# Fitting a nanobody to a cold shock protein

A phenylalanine sits on a strand of this target, its aromatic ring amid polar and charged neighbours. The target is a CspA-family cold shock protein from Erythrobacteraceae, and the binder is a nanobody. Every structure and binding verdict here comes from computation, with nothing measured experimentally.

Target sequence: MANFGHIKHYNANTGTGFIRPEDGEDPLPFRASEMIVEGEDPKEEIRVRYEIEKDRQGEPQAVRLQKA

Starting nanobody: QVQLQESGGGLVQAGGSLRLSCAASGSFFGFLGADWDRQAPGKQRELVATISGSGSTEYADSVKGRFTISRDNAKNTVYLQMNSLKPEDTAVYYCNAAYQISPTSTGLYWGQGTQVTVSS

In silico complex, binder last:
């Protein structure tokens, strides 16, 4: 099933932020490089579709973000 | 590393007020924003209020006009002022907040929760 959530607390200095999942799961970190739509910075509260992968430490992160 | 401590919950009659506090301690470069969530028994956790690093606020429809989120930067503390409380506001309230913790990284932190009980 597709994952949907809202961008929270994006920090342009680090290029990182968090996704608040719509299903009530814990927030997931993401990197700005995972935004599929080029030319726009992540904005607070925009709704995205995303996938979940583990990072090198085995922690979940959001990847391949698309504006929904 | 940042630690968050909620306080201010308790038992109050309908129509009453409470002010929740979420105090941050530890080391960080800067505040990026915070949310207050709540969870009643058997229900999903829901967003109640959010404040950004710039001070912009948003609220769930069920609390607009009654709740106010704010921050005291000097005390590194986020507040939720809850007025005109209703029995449906009964829940455990959680704060979560994001901080820049190094030149290259951000962390998201949660408090332990504080119980708010509103009786008729």
């Amino acid at each position: 099933m597709a994952n949907f959530g809202h961008i929270k607390h994006y920090n342009a200095n680090t290029g990182t932020g968090f996704i608040r999942p719509e299903d009530g799961e814990d927030p997931l970190p993401f990197r700005a490089s995972e935004m599929i739509v080029e030319g726009e910075d992540p904005k607070e509260e925009i709704r995205v579709r995303y996938e979940i992968e583990k990072d090198r430490q085995g922690e979940p992160q959001a990847v391949r973000l698309q504006k929904a | 590393q940042v630690q968050l401590q909620e306080s201010g919950g308790g038992l109050v009659q309908a129509g009453g007020s409470l002010r929740l506090s979420c105090a941050a301690s530890g080391s960080f470069f800067g505040f990026l924003g915070a949310d207050w969530d709540r969870q009643a028994p058997g229900k999903q956790r829901e967003l109640v209020a959010t404040i950004s690093g710039s001070g912009s606020t948003e609220y769930a429809d069920s609390v607009k006009g009654r709740f106010t989120i704010s921050r005291d930067n000097a005390k590194n503390t986020v507040y939720l002022q809850m007025n005109s409380l209703k029995p449906e506001d009964t829940a455990v309230y959680y704060c979560n907040a994001a901080y820049q913790i190094s030149p290259t990284s951000t962390g998201l932190y949660w408090g332990q929760g504080t119980q708010v009980t509103v009786s008729s």

Numbering runs sequentially along each chain, without an antibody scheme. That phenylalanine is the target's F18. Each mutant changes the nanobody and is compared with the working design, the best so far.

## Around F18 and N11

Is T106S/L108A a stronger or weaker binder than the starting design? Weaker, the prediction says. In CDR3, T106 hydrogen-bonds to the target's T14 and T16 and rests on F18, while L108 covers F18 and P27. The mutant has no reliable pose, though trimming both side chains plausibly uncovers the ring.

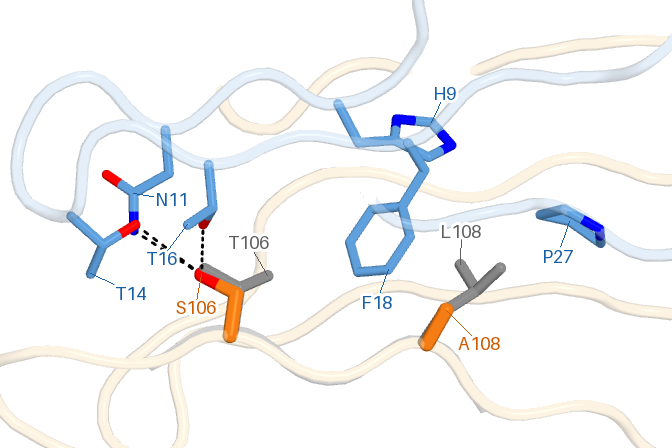
T106S/L108A near target T14, T16, F18 and P27, with old side chains gray, new ones orange and target residues blue. Dashes in these pictures mark polar contacts in a single prediction; the text follows the consensus of the predictions, so the two can differ.

Does L32Y/S54D damage the interface? No, predicted binding improves, and this becomes the working design. In CDR1, tyrosine keeps leucine's packing on target N11 and adds a hydrogen bond to N13, which may suit this polar loop. Position 54 in CDR2 makes no lasting contact either way. The binder's T106 trades its bond to target T16 for one to N11.

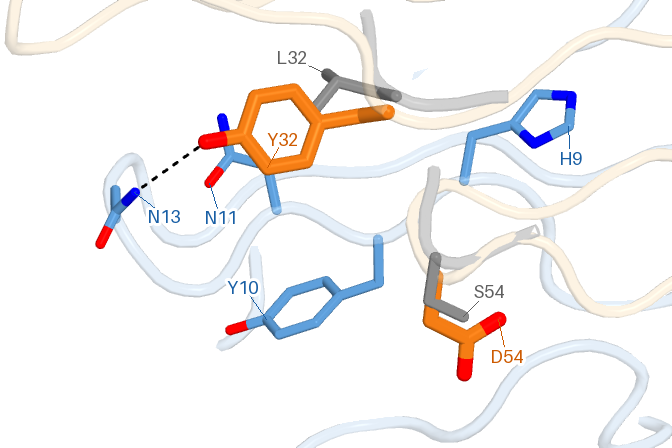
L32Y/S54D with target N11 and N13.

Would you agree that Y32Q/A98F makes a better binder? The prediction disagrees: it binds worse, with no dependable pose. Y32 had contacted target N11 and N13, and CDR3's A98 lay against H9 and F18. A phenyl ring may crowd that spot, but the tyrosine is lost too.

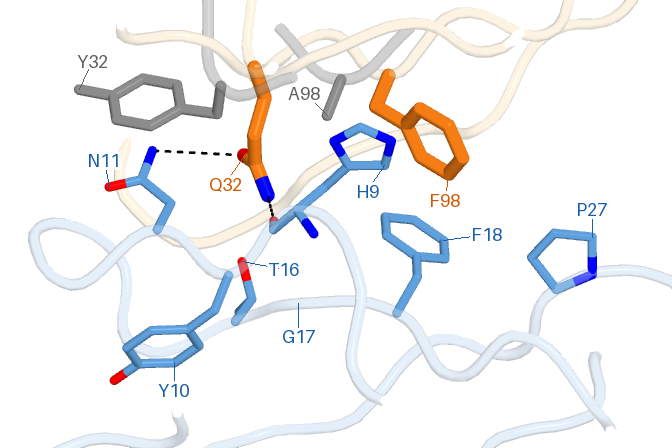
Y32Q/A98F with target H9, N11 and F18.

## CDR2 and the edges of the site

Does E58L/L108A bind more tightly? No, modelled binding is far weaker, and the pose is uncertain. Leucine removes the CDR2 charge facing target E45, while alanine shortens the side chain covering F18 and P27. Both mutants with L108A have now lost ground, suggesting that this cover matters.

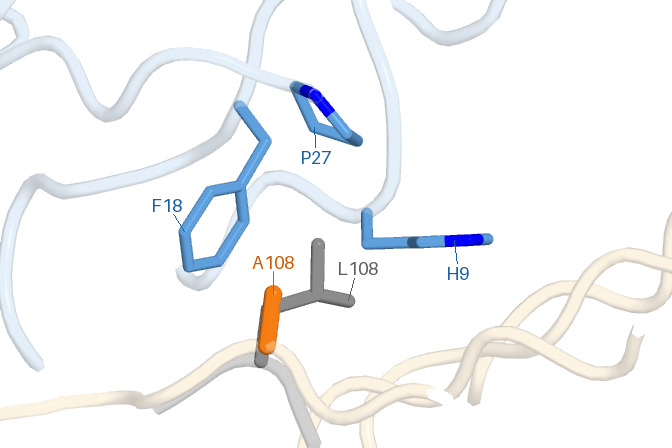
L108A with target H9, F18 and P27.

Imagine the working design with Y32N/E58R: how would its affinity compare? It is predicted to be higher, so both changes stay. N32 gives up the bond to target N13 but packs on N11 and hydrogen-bonds to it and to H9's backbone, while the binder's T106 releases N11. R58 packs against target E45, where glutamate had set like charges together. Either change could explain the gain.

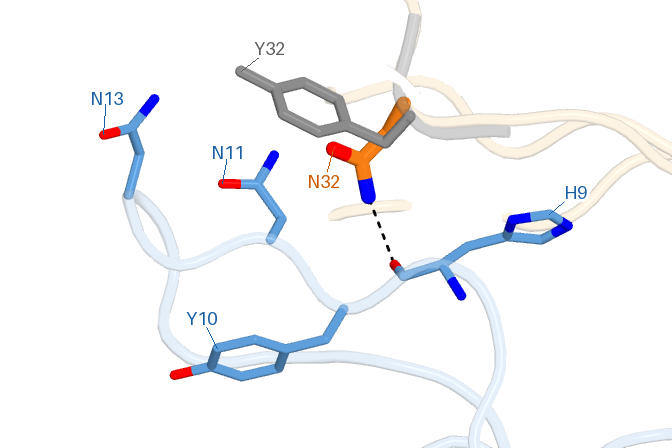
Y32N with target H9, N11 and N13.

Can S105E/L108I be considered beneficial? No, it is computed to be detrimental. Position 105 only grazes target T14 either way, and isoleucine still covers F18 and P27. The binder's N32 loses its bond to the target's H9 backbone, but the contacts offer no firm explanation.

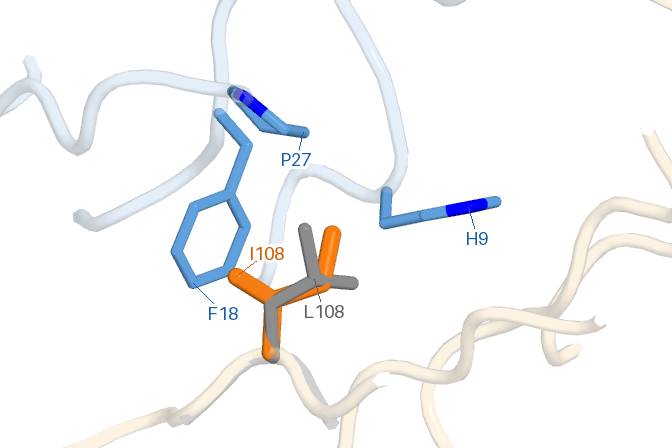
L108I with target H9, F18 and P27.

Is S52Y/T106S a stronger or weaker binder? Stronger by prediction, and it becomes the working design. In CDR2, S52 hardly reached target E44, whereas tyrosine packs on E44 and E45 and hydrogen-bonds to E45. S106 keeps target T16 and F18 but lets go of T14. The binder's D35 no longer sits near like-charged E44, and N32 loses its bond to H9's backbone.

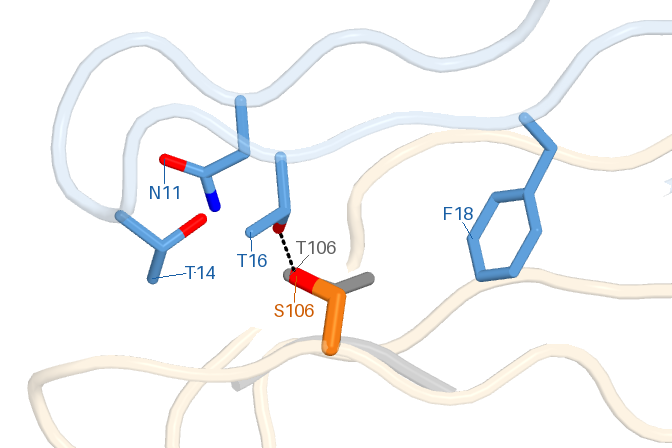
T106S with target T14, T16 and F18.

Does I51A/Y52N harm the interface? No, predicted binding holds about level, and the working design stays. A51 loses a faint contact with target H9, and N52 packs on E44 but no longer on E45. The binder's D35 nears E44 again, and its framework R45 loses a salt bridge to target D26. Tyrosine's extra contacts therefore seem dispensable.

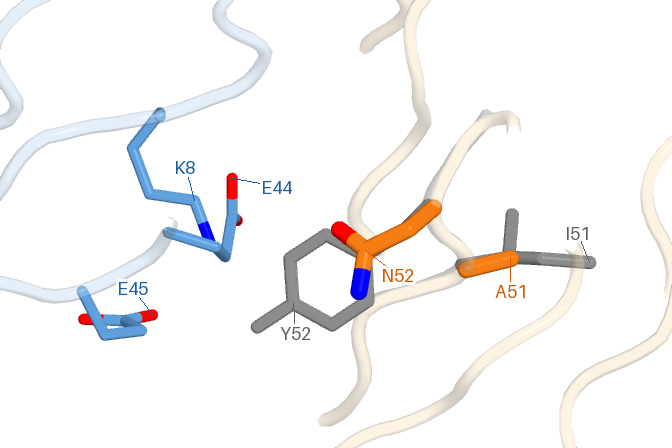
I51A/Y52N with target K8, E44 and E45.

Would you agree that T50H/G107E binds better? Not according to the model, where it binds far worse. In CDR2, histidine keeps threonine's hydrogen bond to target K8, and position 107 in CDR3 still only brushes F18. The contacts don't explain the drop, though added bulk or the loss of glycine's flexibility might.

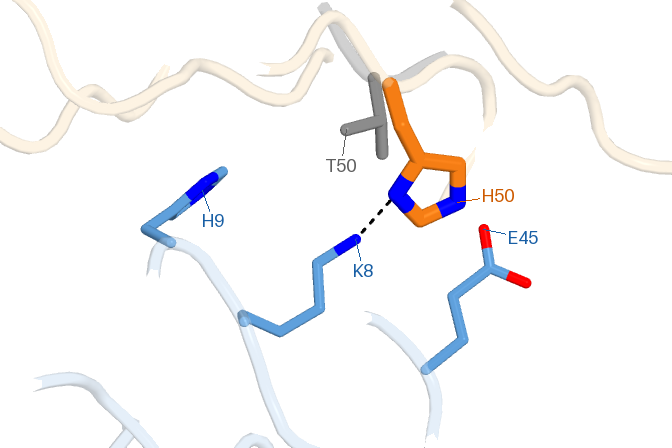
T50H with target K8, H9 and E45.

Does T104S/G107S bind more tightly? No, predicted binding is essentially unchanged, and neither change is kept. Position 104 still skims target T14, T16 and R31, and 107 skims F18. Serine appears tolerated at both, so glycine itself seems unnecessary at 107.

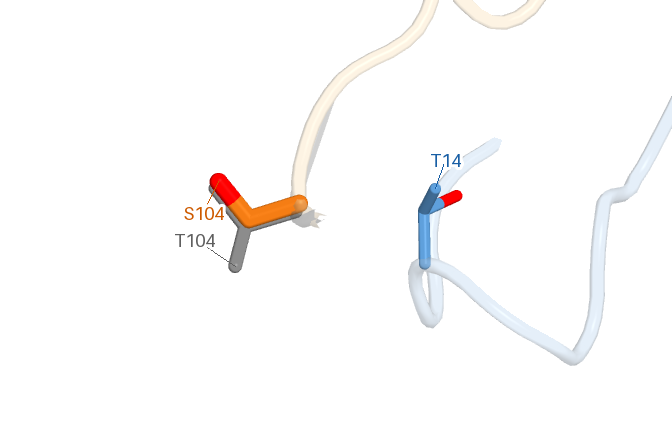
T104S with target T14.

## The K8, H9 and R20 strip and its neighbours

How would affinity compare with D35S/Y52H? It is expected to be far lower, and no convincing pose emerges. CDR1's D35 had formed salt bridges with target K8 and R20 and a hydrogen bond to H9, while Y52 lay on E44 and E45. Since 52 tolerated asparagine, the lost negative charge is the likelier cause.

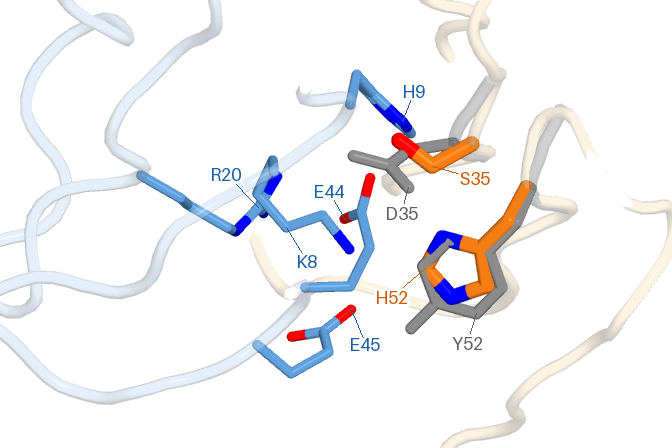
D35S/Y52H laid onto the earlier design's pose, with target K8, R20, E44 and E45.

Does N32V/L108Y help engage the target? No, it hurts predicted binding. Valine packs on target H9 and N11 but cannot make asparagine's hydrogen bond. Y108 keeps F18 and P27, reaches H9 and bonds to R20. Elsewhere, the binder's D35 gains packing on H9 and S106 a bond to N11, while R45 loses target D26. Extra contacts need not mean a better fit.

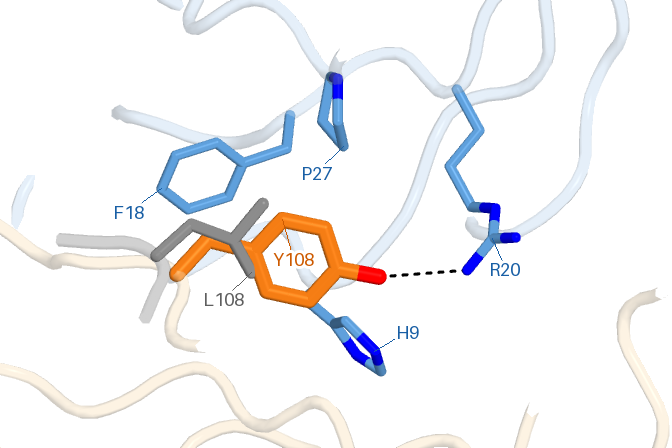
L108Y with target H9, F18, R20 and P27.

Is A34M/A98Q a stronger or weaker binder? Far weaker in the model. Position 34 in CDR1 only grazes target H9 either way. Q98 keeps the packing on H9 and F18 and adds a bond to H9's backbone, while the binder's D35 and Y52 also meet H9. These contacts don't account for the loss, although crowding would fit both this result and A98F.

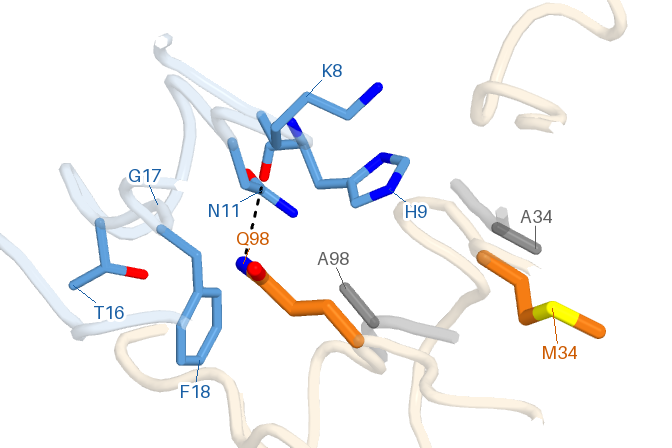
A34M/A98Q with target K8, H9 and F18.

Does R58E/T104V damage the interface? Yes, predicted binding suffers. In the working design R58 packs on target E45 and forms a salt bridge with it, and glutamate brings back the repulsion. Position 104 remains marginal to target T14, T16 and R31, so the charge reversal is the more plausible cause.

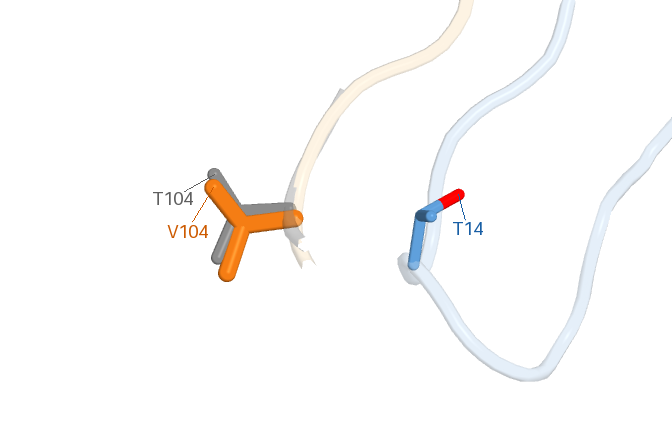
T104V with target T14.

Would you agree that D35S/G107S is a better binder? The computation says it is far worse, with no trustworthy pose. Position 107 only brushed target F18, and serine there was tolerated alongside T104S. That points to D35, whose charge serine cannot supply to target K8 and R20.

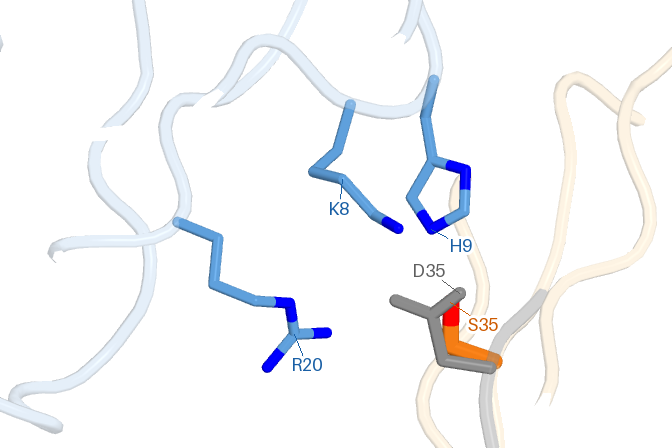
D35S with target K8, H9 and R20.

Does Q100L/S106T bind more tightly? No, modelled binding is weaker. CDR3's Q100 hydrogen-bonded to target N11 and packed on T14, and leucine scarcely reaches either. T106 keeps the bond to T16, but both it and the binder's A98 lose F18, while N32 regains H9's backbone. The lost polar contact, the looser ring cover or both may be responsible.

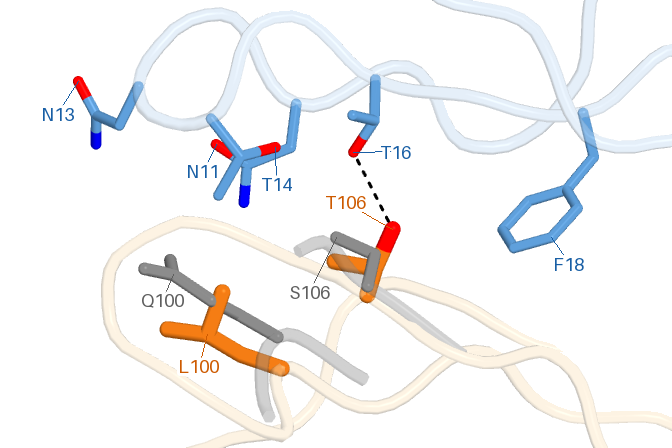
Q100L/S106T with target N11, T14, T16 and F18.

What would N32Y/D35W do to affinity? It is predicted to fall sharply, leaving no reliable pose. Tyrosine replaces the amide bonded to target N11, but it served in an earlier working design. Tryptophan is more suspect, putting a large neutral ring where aspartate paired with target K8 and R20.

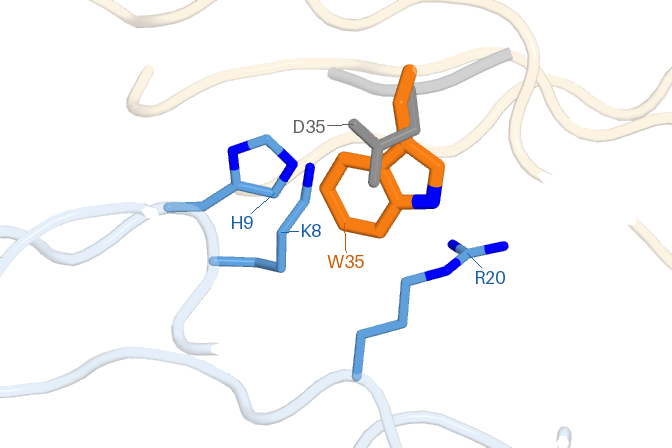
D35W laid onto the earlier design's pose, with target K8, H9 and R20.

## What this target wants

The best design carries L32N/S52Y/S54D/E58R/T106S. It is predicted to bind far better than the start, with moderate confidence in its interface.

Final nanobody: QVQLQESGGGLVQAGGSLRLSCAASGSFFGFNGADWDRQAPGKQRELVATIYGDGSTRYADSVKGRFTISRDNAKNTVYLQMNSLKPEDTAVYYCNAAYQISPTSSGLYWGQGTQVTVSS

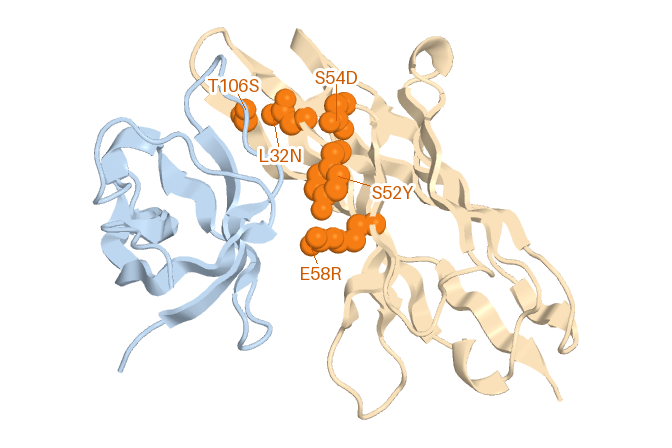
The final complex, with the target pale blue, the binder pale orange and side chains that differ from the start as orange spheres.

The predictions favor matching charges: aspartate at binder position 35 for target K8 and R20, and arginine at 58 for target E45. The binder's D37 and L47 also meet R20, and W110 meets P27, though none was varied.

Over target F18 and P27, they favor a small A98, serine at 106 and leucine at 108. The target's N11 loop appears to suit hydrogen-bonding side chains such as N32 and Q100. Tyrosine fits at 52, though asparagine does about as well, and serine is tolerated at 104 and 107.

Changes always came in pairs, so individual blame is inferred. With that caution, the predictions argue against removing D35's charge, placing an acid at 58, enlarging A98, replacing L108, or combining T50H with G107E.